The starting design was a helical minibinder of 64 residues, modelled with its first and third helices against a patch of strands and loops on a DUF2147 domain-containing protein from Pseudomonadota. All structures and effects on binding described here were computed by structure prediction, and none was measured in a laboratory.

Target sequence: MIRRLSLALASLSLLTVATAGHTATPTAPVAPAAPAPKAAVDLNSPIGLWETIDDETKKPKSIVRLYDQGGVISGKVEKLLNRPAGDENPLCTECSDERKDKPILGMVIMWGMKKSEDGWEDGKIFDPKKGKTYSCQFKLAEGGKKLEVRGYIGVVALGRTQTWNRVQ

Starting design: QSEEERKAGEAMIKYLEDNPIESEEQLKKLLAWIKKNAPNEHIFRVLMGYYDELKAEYIRKQAQ

Part of the interface was nonpolar and centred on the target loop running from Ile153 to Leu158. From helix 1 of the binder, Met12 lay against target Leu158, Ile13 against Leu158 and Gly159, and Leu16 against Ile153. From helix 3, Tyr50 covered target Ala157 and Leu158, Glu53 rested on Val155, and Leu54 on Gly154.

The other part was polar. Binder Glu10 formed a salt bridge with target Arg160. Binder Glu17 paired with target Lys130 and Arg160, hydrogen-bonded to the backbone of Lys132, and both leaned on and hydrogen-bonded to Tyr134. Each variant was made from, and compared with, the best design so far, called the template, which at first was the starting design.

Leu54Ser, in helix 3, was predicted to weaken binding. Leucine had covered target Gly154, whereas serine only grazed Val155 and Leu158. Glycine leaves its backbone open to a neighbouring side chain, and the small, polar serine probably could not cover that surface.

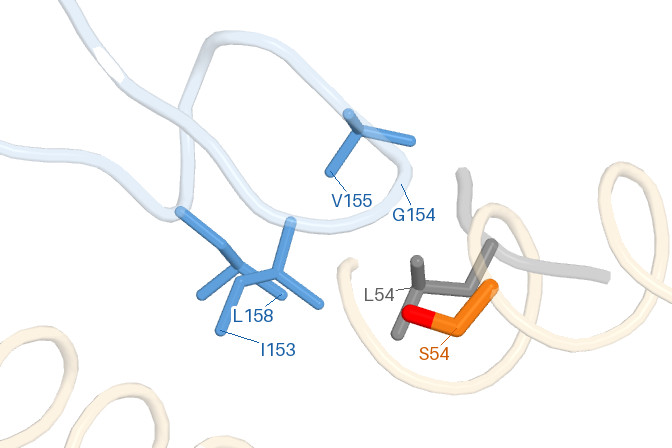
Leu54Ser, with the old side chain in gray, the new one in orange, and target Ile153, Gly154, Val155 and Leu158 in blue. Dashes in these pictures mark polar contacts in a single prediction; a bond that most other predictions lack is treated as absent in the text.

Gly9Glu, in helix 1, left predicted affinity essentially unchanged, and the template was kept. Glycine had only brushed target Leu158, and glutamate made similarly faint contact with Ala157 and Leu158. There seemed to be room for a side chain here, but this one found no firm partner.

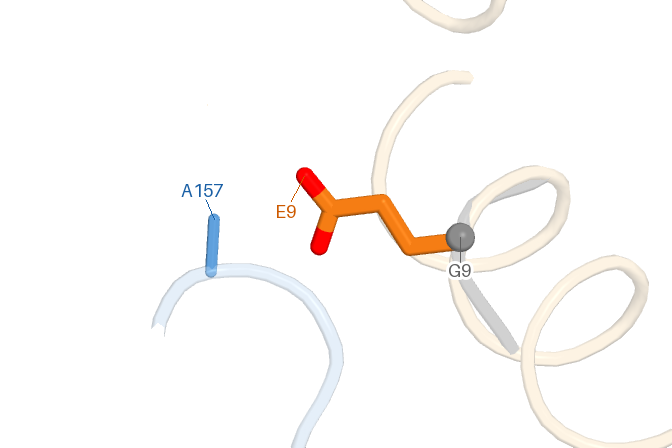
Gly9Glu beside target Ala157, with the old binder laid onto the new pose.

With Glu10Trp, predicted affinity fell. Tryptophan lay against target Gly159 and Arg160, but the salt bridge from position 10 to Arg160 was gone, and binder Glu17 lost its own bridge to that arginine. The added aromatic surface apparently did not make up for the missing charge pairs.

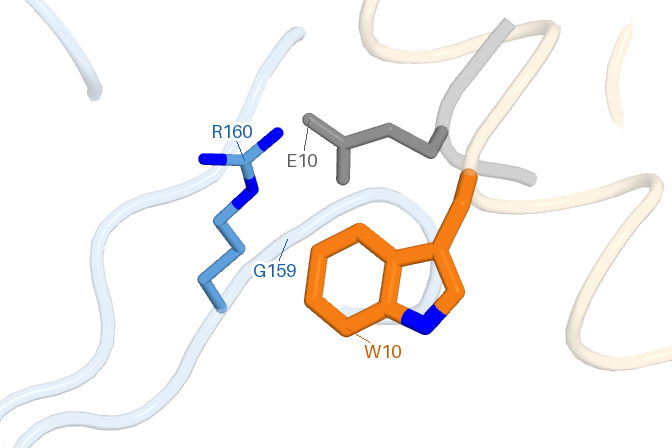
Glu10Trp with target Gly159 and Arg160.

Leu16Val was predicted to impair binding. Leucine had reached target Ile153, and the variant could not be placed reliably on the target, so its contacts were unknown. Valine is also hydrophobic, but it is shorter and less suited to a helix, and either difference may have mattered.

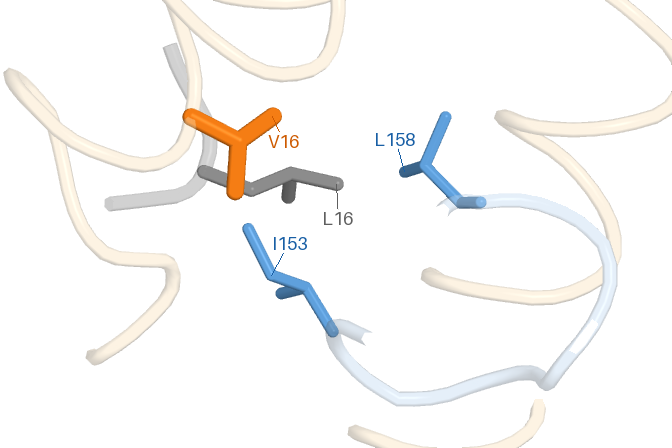
Leu16Val near target Ile153 and Leu158.

Glu17Val was predicted to destabilize the complex severely. No dependable binding pose emerged. A valine side chain can form neither the salt bridges to target Lys130 and Arg160 nor the hydrogen bonds to Lys132 and Tyr134, so loss of that network was the likely cause.

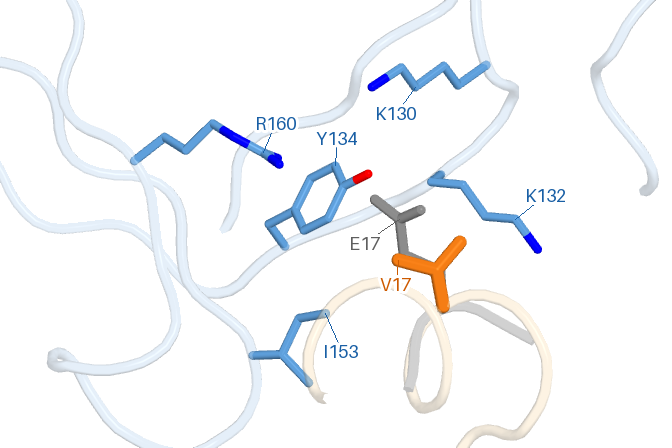
Glu17Val among target Lys130, Lys132, Tyr134, Ile153 and Arg160.

For Glu10Thr + Leu54Ile, predicted affinity was lower. Isoleucine kept the contact with target Gly154, but threonine had no lasting contact to replace the bridge to Arg160. Binder Glu17 again lost its bridge to Arg160, and binder Ile13 lost touch with target Gly159. The resemblance to Glu10Trp suggested that Glu10 helped hold the arginine in place, although this variant did not separate the two mutations.

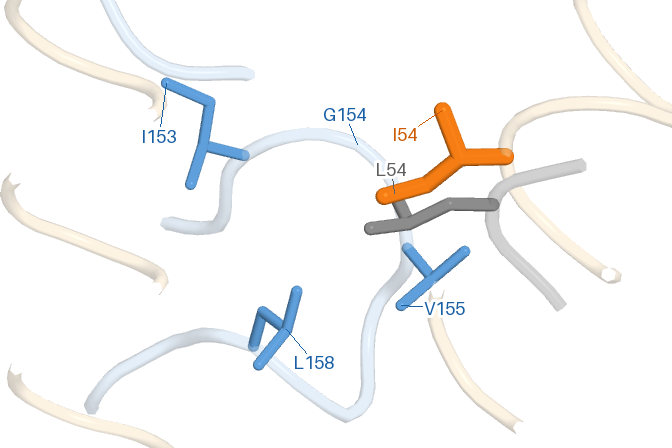
Leu54Ile with target Ile153, Gly154, Val155 and Leu158.

Tyr50Glu was predicted to weaken binding greatly. The tyrosine had covered target Ala157 and Leu158, and without it the binder's position became uncertain. Those nonpolar side chains offer nothing to a carboxylate, so the mutation probably both removed packing and put a charge where it was costly to bury.

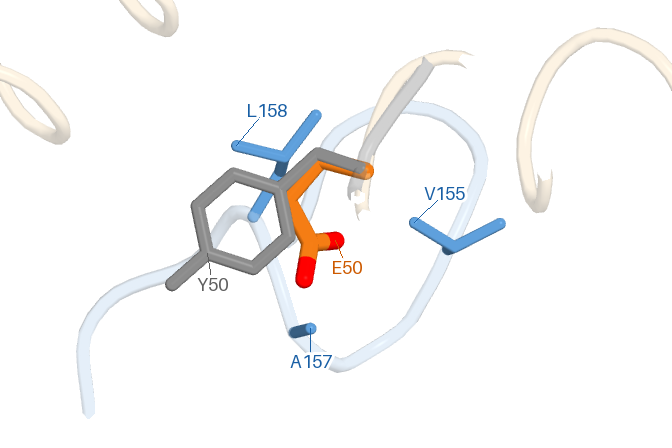
Tyr50Glu laid onto the earlier design's pose, near target Val155, Ala157 and Leu158.

Ile13His + Glu17Lys made predicted affinity fall steeply, and the variant had no well-defined pose. Histidine put a polar ring where isoleucine had met target Leu158 and Gly159, while lysine reversed the charge facing target Lys130 and Arg160. Either change could have been harmful.

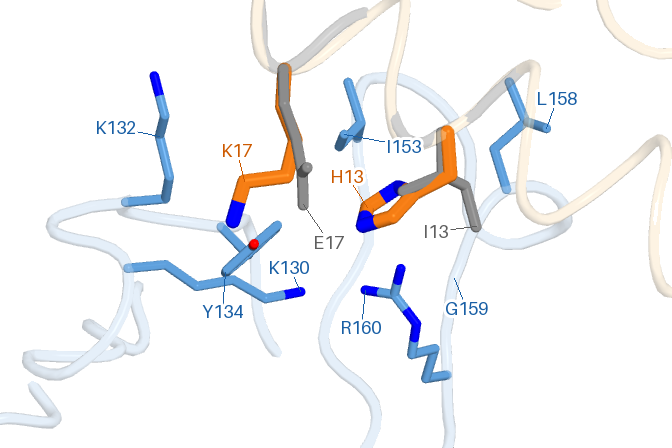
Ile13His + Glu17Lys laid onto the earlier design's pose, with target Lys130, Tyr134, Leu158, Gly159 and Arg160 among the residues drawn.

Glu17Pro + Glu57Asp was predicted to impair binding severely. The model could not settle on a placement. Proline lacks the carboxylate that had engaged target Lys130, Lys132, Tyr134 and Arg160, and it also tends to break helices. Binder Glu57 had only skimmed target Gly154, making position 17 the likelier source of the loss, though not a proven one.

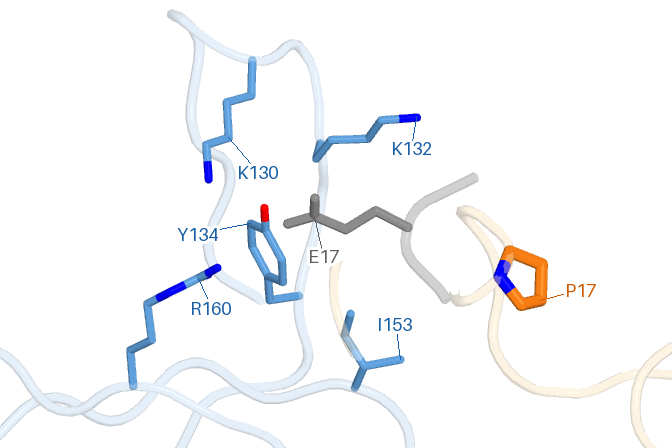
Glu17Pro laid onto the earlier design's pose, among target Lys130, Lys132, Tyr134, Ile153 and Arg160.

With Ile13Ser + Tyr50Lys, predicted affinity was far lower, and no trustworthy pose was found. The original residues had converged on target Leu158 from helices 1 and 3. Making one small and polar and the other charged presumably dismantled the nonpolar surroundings of that leucine.

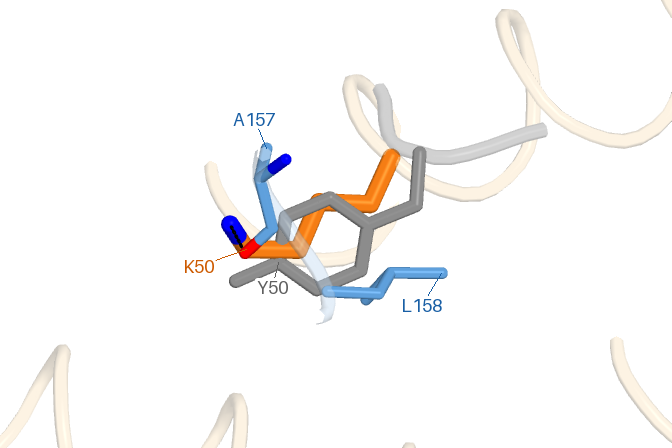
Tyr50Lys beside target Ala157 and Leu158.

Glu17Gly + Glu57Arg was predicted to destabilize the complex greatly, leaving its arrangement unresolved. Glycine has no side chain to reach the target's polar patch, and it makes a helix more flexible. The result agreed with the earlier replacements of Glu17, although arginine at position 57, near target Gly154, might also have contributed.

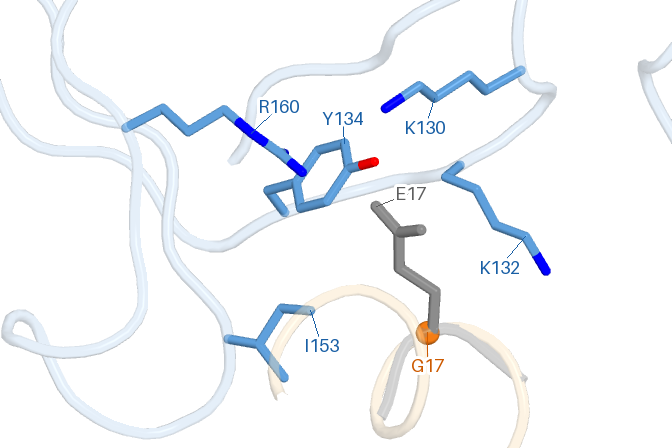
Glu17Gly laid onto the earlier design's pose, with target Lys130, Lys132, Tyr134, Ile153 and Arg160.

For Asp18Trp + Tyr50Glu, predicted affinity fell sharply, and again the binder could not be placed with confidence. Asp18 had made no persistent contact with the target, whereas Tyr50 had lain over target Ala157 and Leu158. Tyr50Glu alone had already caused a large loss, so the variant said little about the tryptophan.

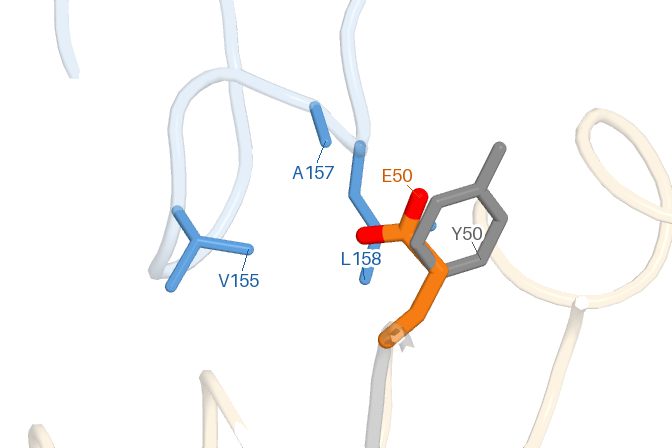
Tyr50Glu laid onto the earlier design's pose, with target Val155, Ala157 and Leu158.

Met12Phe was predicted to weaken binding. Methionine had rested against target Leu158, and the variant's pose was too uncertain to show what phenylalanine did there. A rigid ring may have fitted poorly in a space occupied by a flexible chain. As with Leu16Val, keeping the residue hydrophobic was not enough.

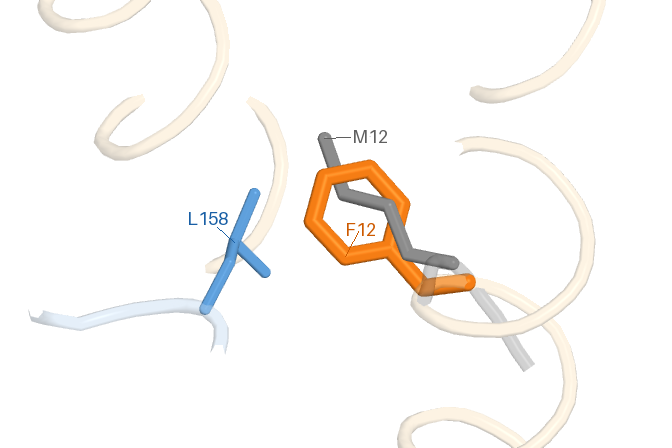
Met12Phe laid onto the earlier design's pose, beside target Leu158.

Gly9Lys was predicted to strengthen binding, and this variant became the template. Where glycine had hardly reached the target, lysine lay along Leu158 and hydrogen-bonded to the backbone of Ala157. Binder Glu17 also gained contact with target Ile153. These gains apparently outweighed the approach of the new positive charge to target Arg150. The contrast with Gly9Glu suggested why lysine suited the site: its long aliphatic stem can pack against a leucine, and its amino group can donate a hydrogen bond to a backbone carbonyl, which a carboxylate cannot.

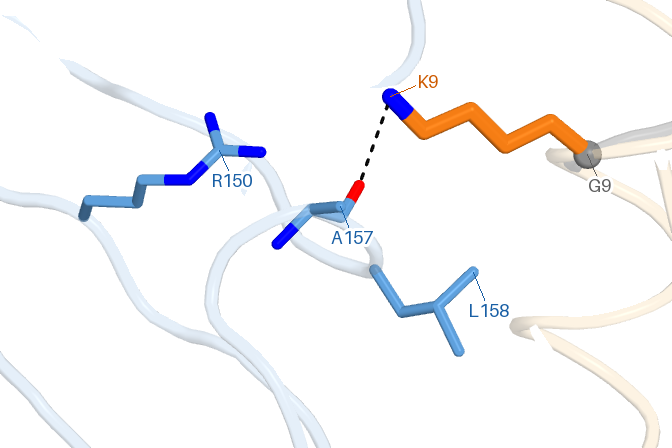
Gly9Lys with target Arg150, Ala157 and Leu158, the old binder laid onto the new pose.

With Lys14Glu + Glu53Met added to that template, predicted affinity rose, and both mutations were carried forward alongside Gly9Lys. Lys14 had had no stable partner on the target, while Glu14 came lightly into contact with Arg160. Met53 rested on target Val155, as the glutamate had. An acid near an arginine and a nonpolar chain on a valine were both plausible improvements, but the contacts changed little, and neither mutation could be credited alone.

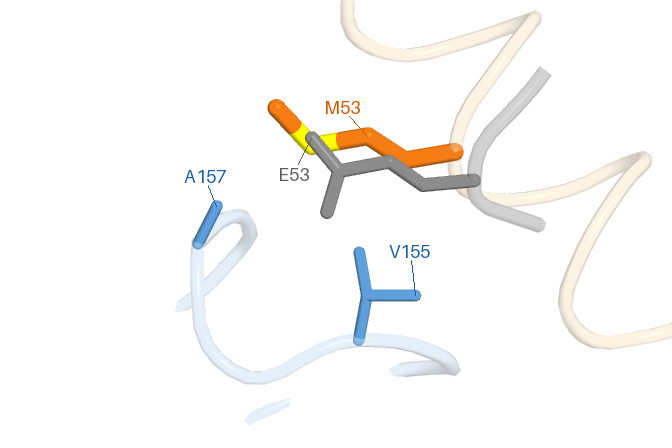
Glu53Met near target Val155 and Ala157.

Lys29Glu + Lys35His made no appreciable difference to predicted affinity and was not retained. Both positions lay in helix 2 and had no sustained contact with the target before or after mutation, which probably explained why the changes in charge were tolerated.

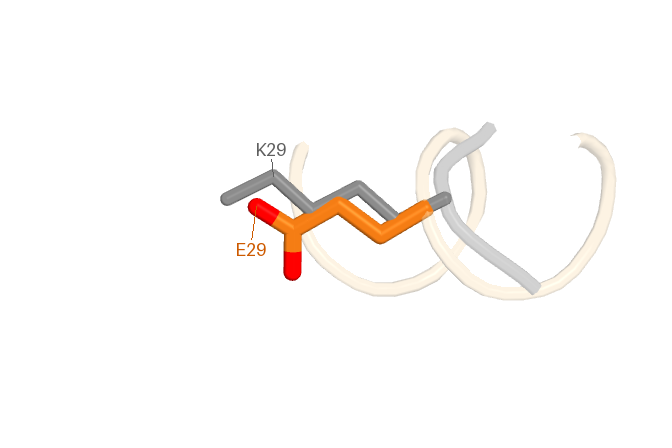
Lys29Glu, with no target residue close enough to be drawn.

Glu17Lys, this time on its own, was predicted to impair binding severely. Lysine still hydrogen-bonded to the backbone of target Lys132 and still lay against Tyr134 and Ile153. However, the salt bridges to Lys130 and Arg160 and the hydrogen bond to Tyr134 were lost, and a positive charge now sat close to Arg160. Because the packing survived, the result pointed to the carboxylate as the main contribution of Glu17, in keeping with every other replacement at this position.

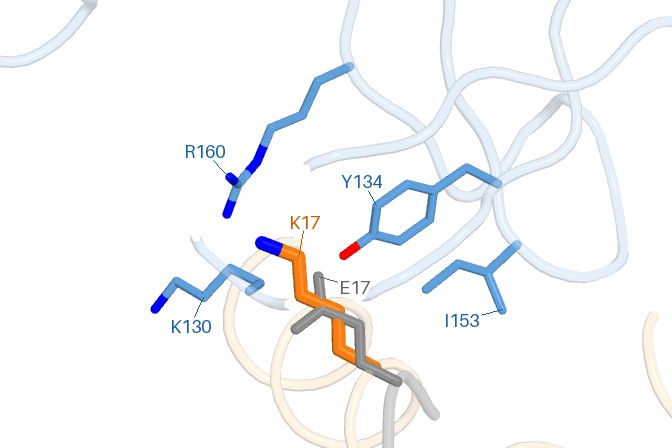
Glu17Lys among target Lys130, Tyr134, Ile153 and Arg160.

After Lys29Gln, predicted affinity stayed about level, and the template was unchanged. Neither lysine nor glutamine engaged the target in any lasting way from this position in helix 2.

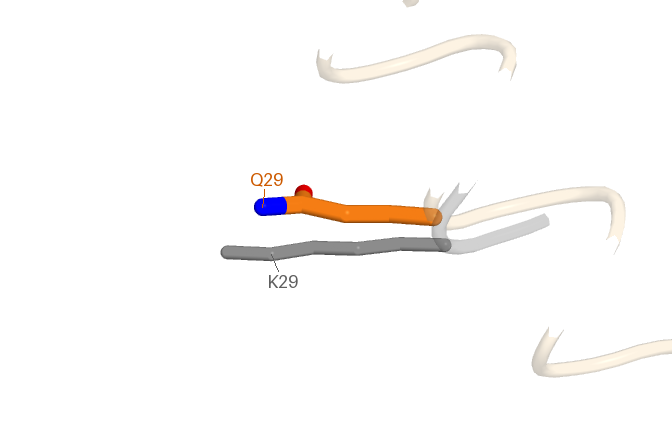
Lys29Gln, with no target residue near enough to appear.

The best design overall was therefore Gly9Lys + Lys14Glu + Glu53Met, with a predicted affinity far higher than that of the starting design.

Final design: QSEEERKAKEAMIEYLEDNPIESEEQLKKLLAWIKKNAPNEHIFRVLMGYYDMLKAEYIRKQAQ

Its interface was modelled with confidence, and some unmutated binder residues had different contacts from those at the start. Asp18 formed a salt bridge with target Lys132, Leu54 reached target Val155 and Leu158 as well as Gly154, and Glu57 rested on target Val155. Met12 was no longer among the main contacts.

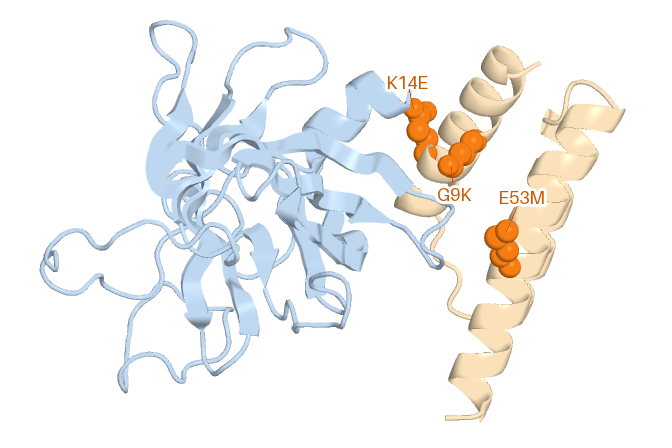
The whole final complex, with the target in pale blue, the binder in pale orange, and the side chains introduced by Gly9Lys + Lys14Glu + Glu53Met as orange spheres.

Taken together, the predictions favored a binder that offered acidic side chains to the target's basic patch and nonpolar ones to the neighbouring loop. On the polar side, they called above all for glutamate at binder position 17, facing target Lys130, Lys132, Tyr134 and Arg160, supported by Glu10 on the same arginine. Along the loop, they favored an aromatic Tyr50 over target Ala157 and Leu158, leucines at positions 16 and 54, and methionine over phenylalanine at position 12. Nonpolar Ile13 belonged to the same surface, although it was only ever changed together with another residue. Position 9 did best with lysine, which could both pack and donate a hydrogen bond to the loop's backbone, while Glu14 and Met53 were favored as a pair.

The predictions argued against removing the acids at binder positions 10 and 17, placing a charge at position 50, or shortening the side chains at positions 16 and 54. Changes at positions 29 and 35, away from the interface, offered no predicted gain.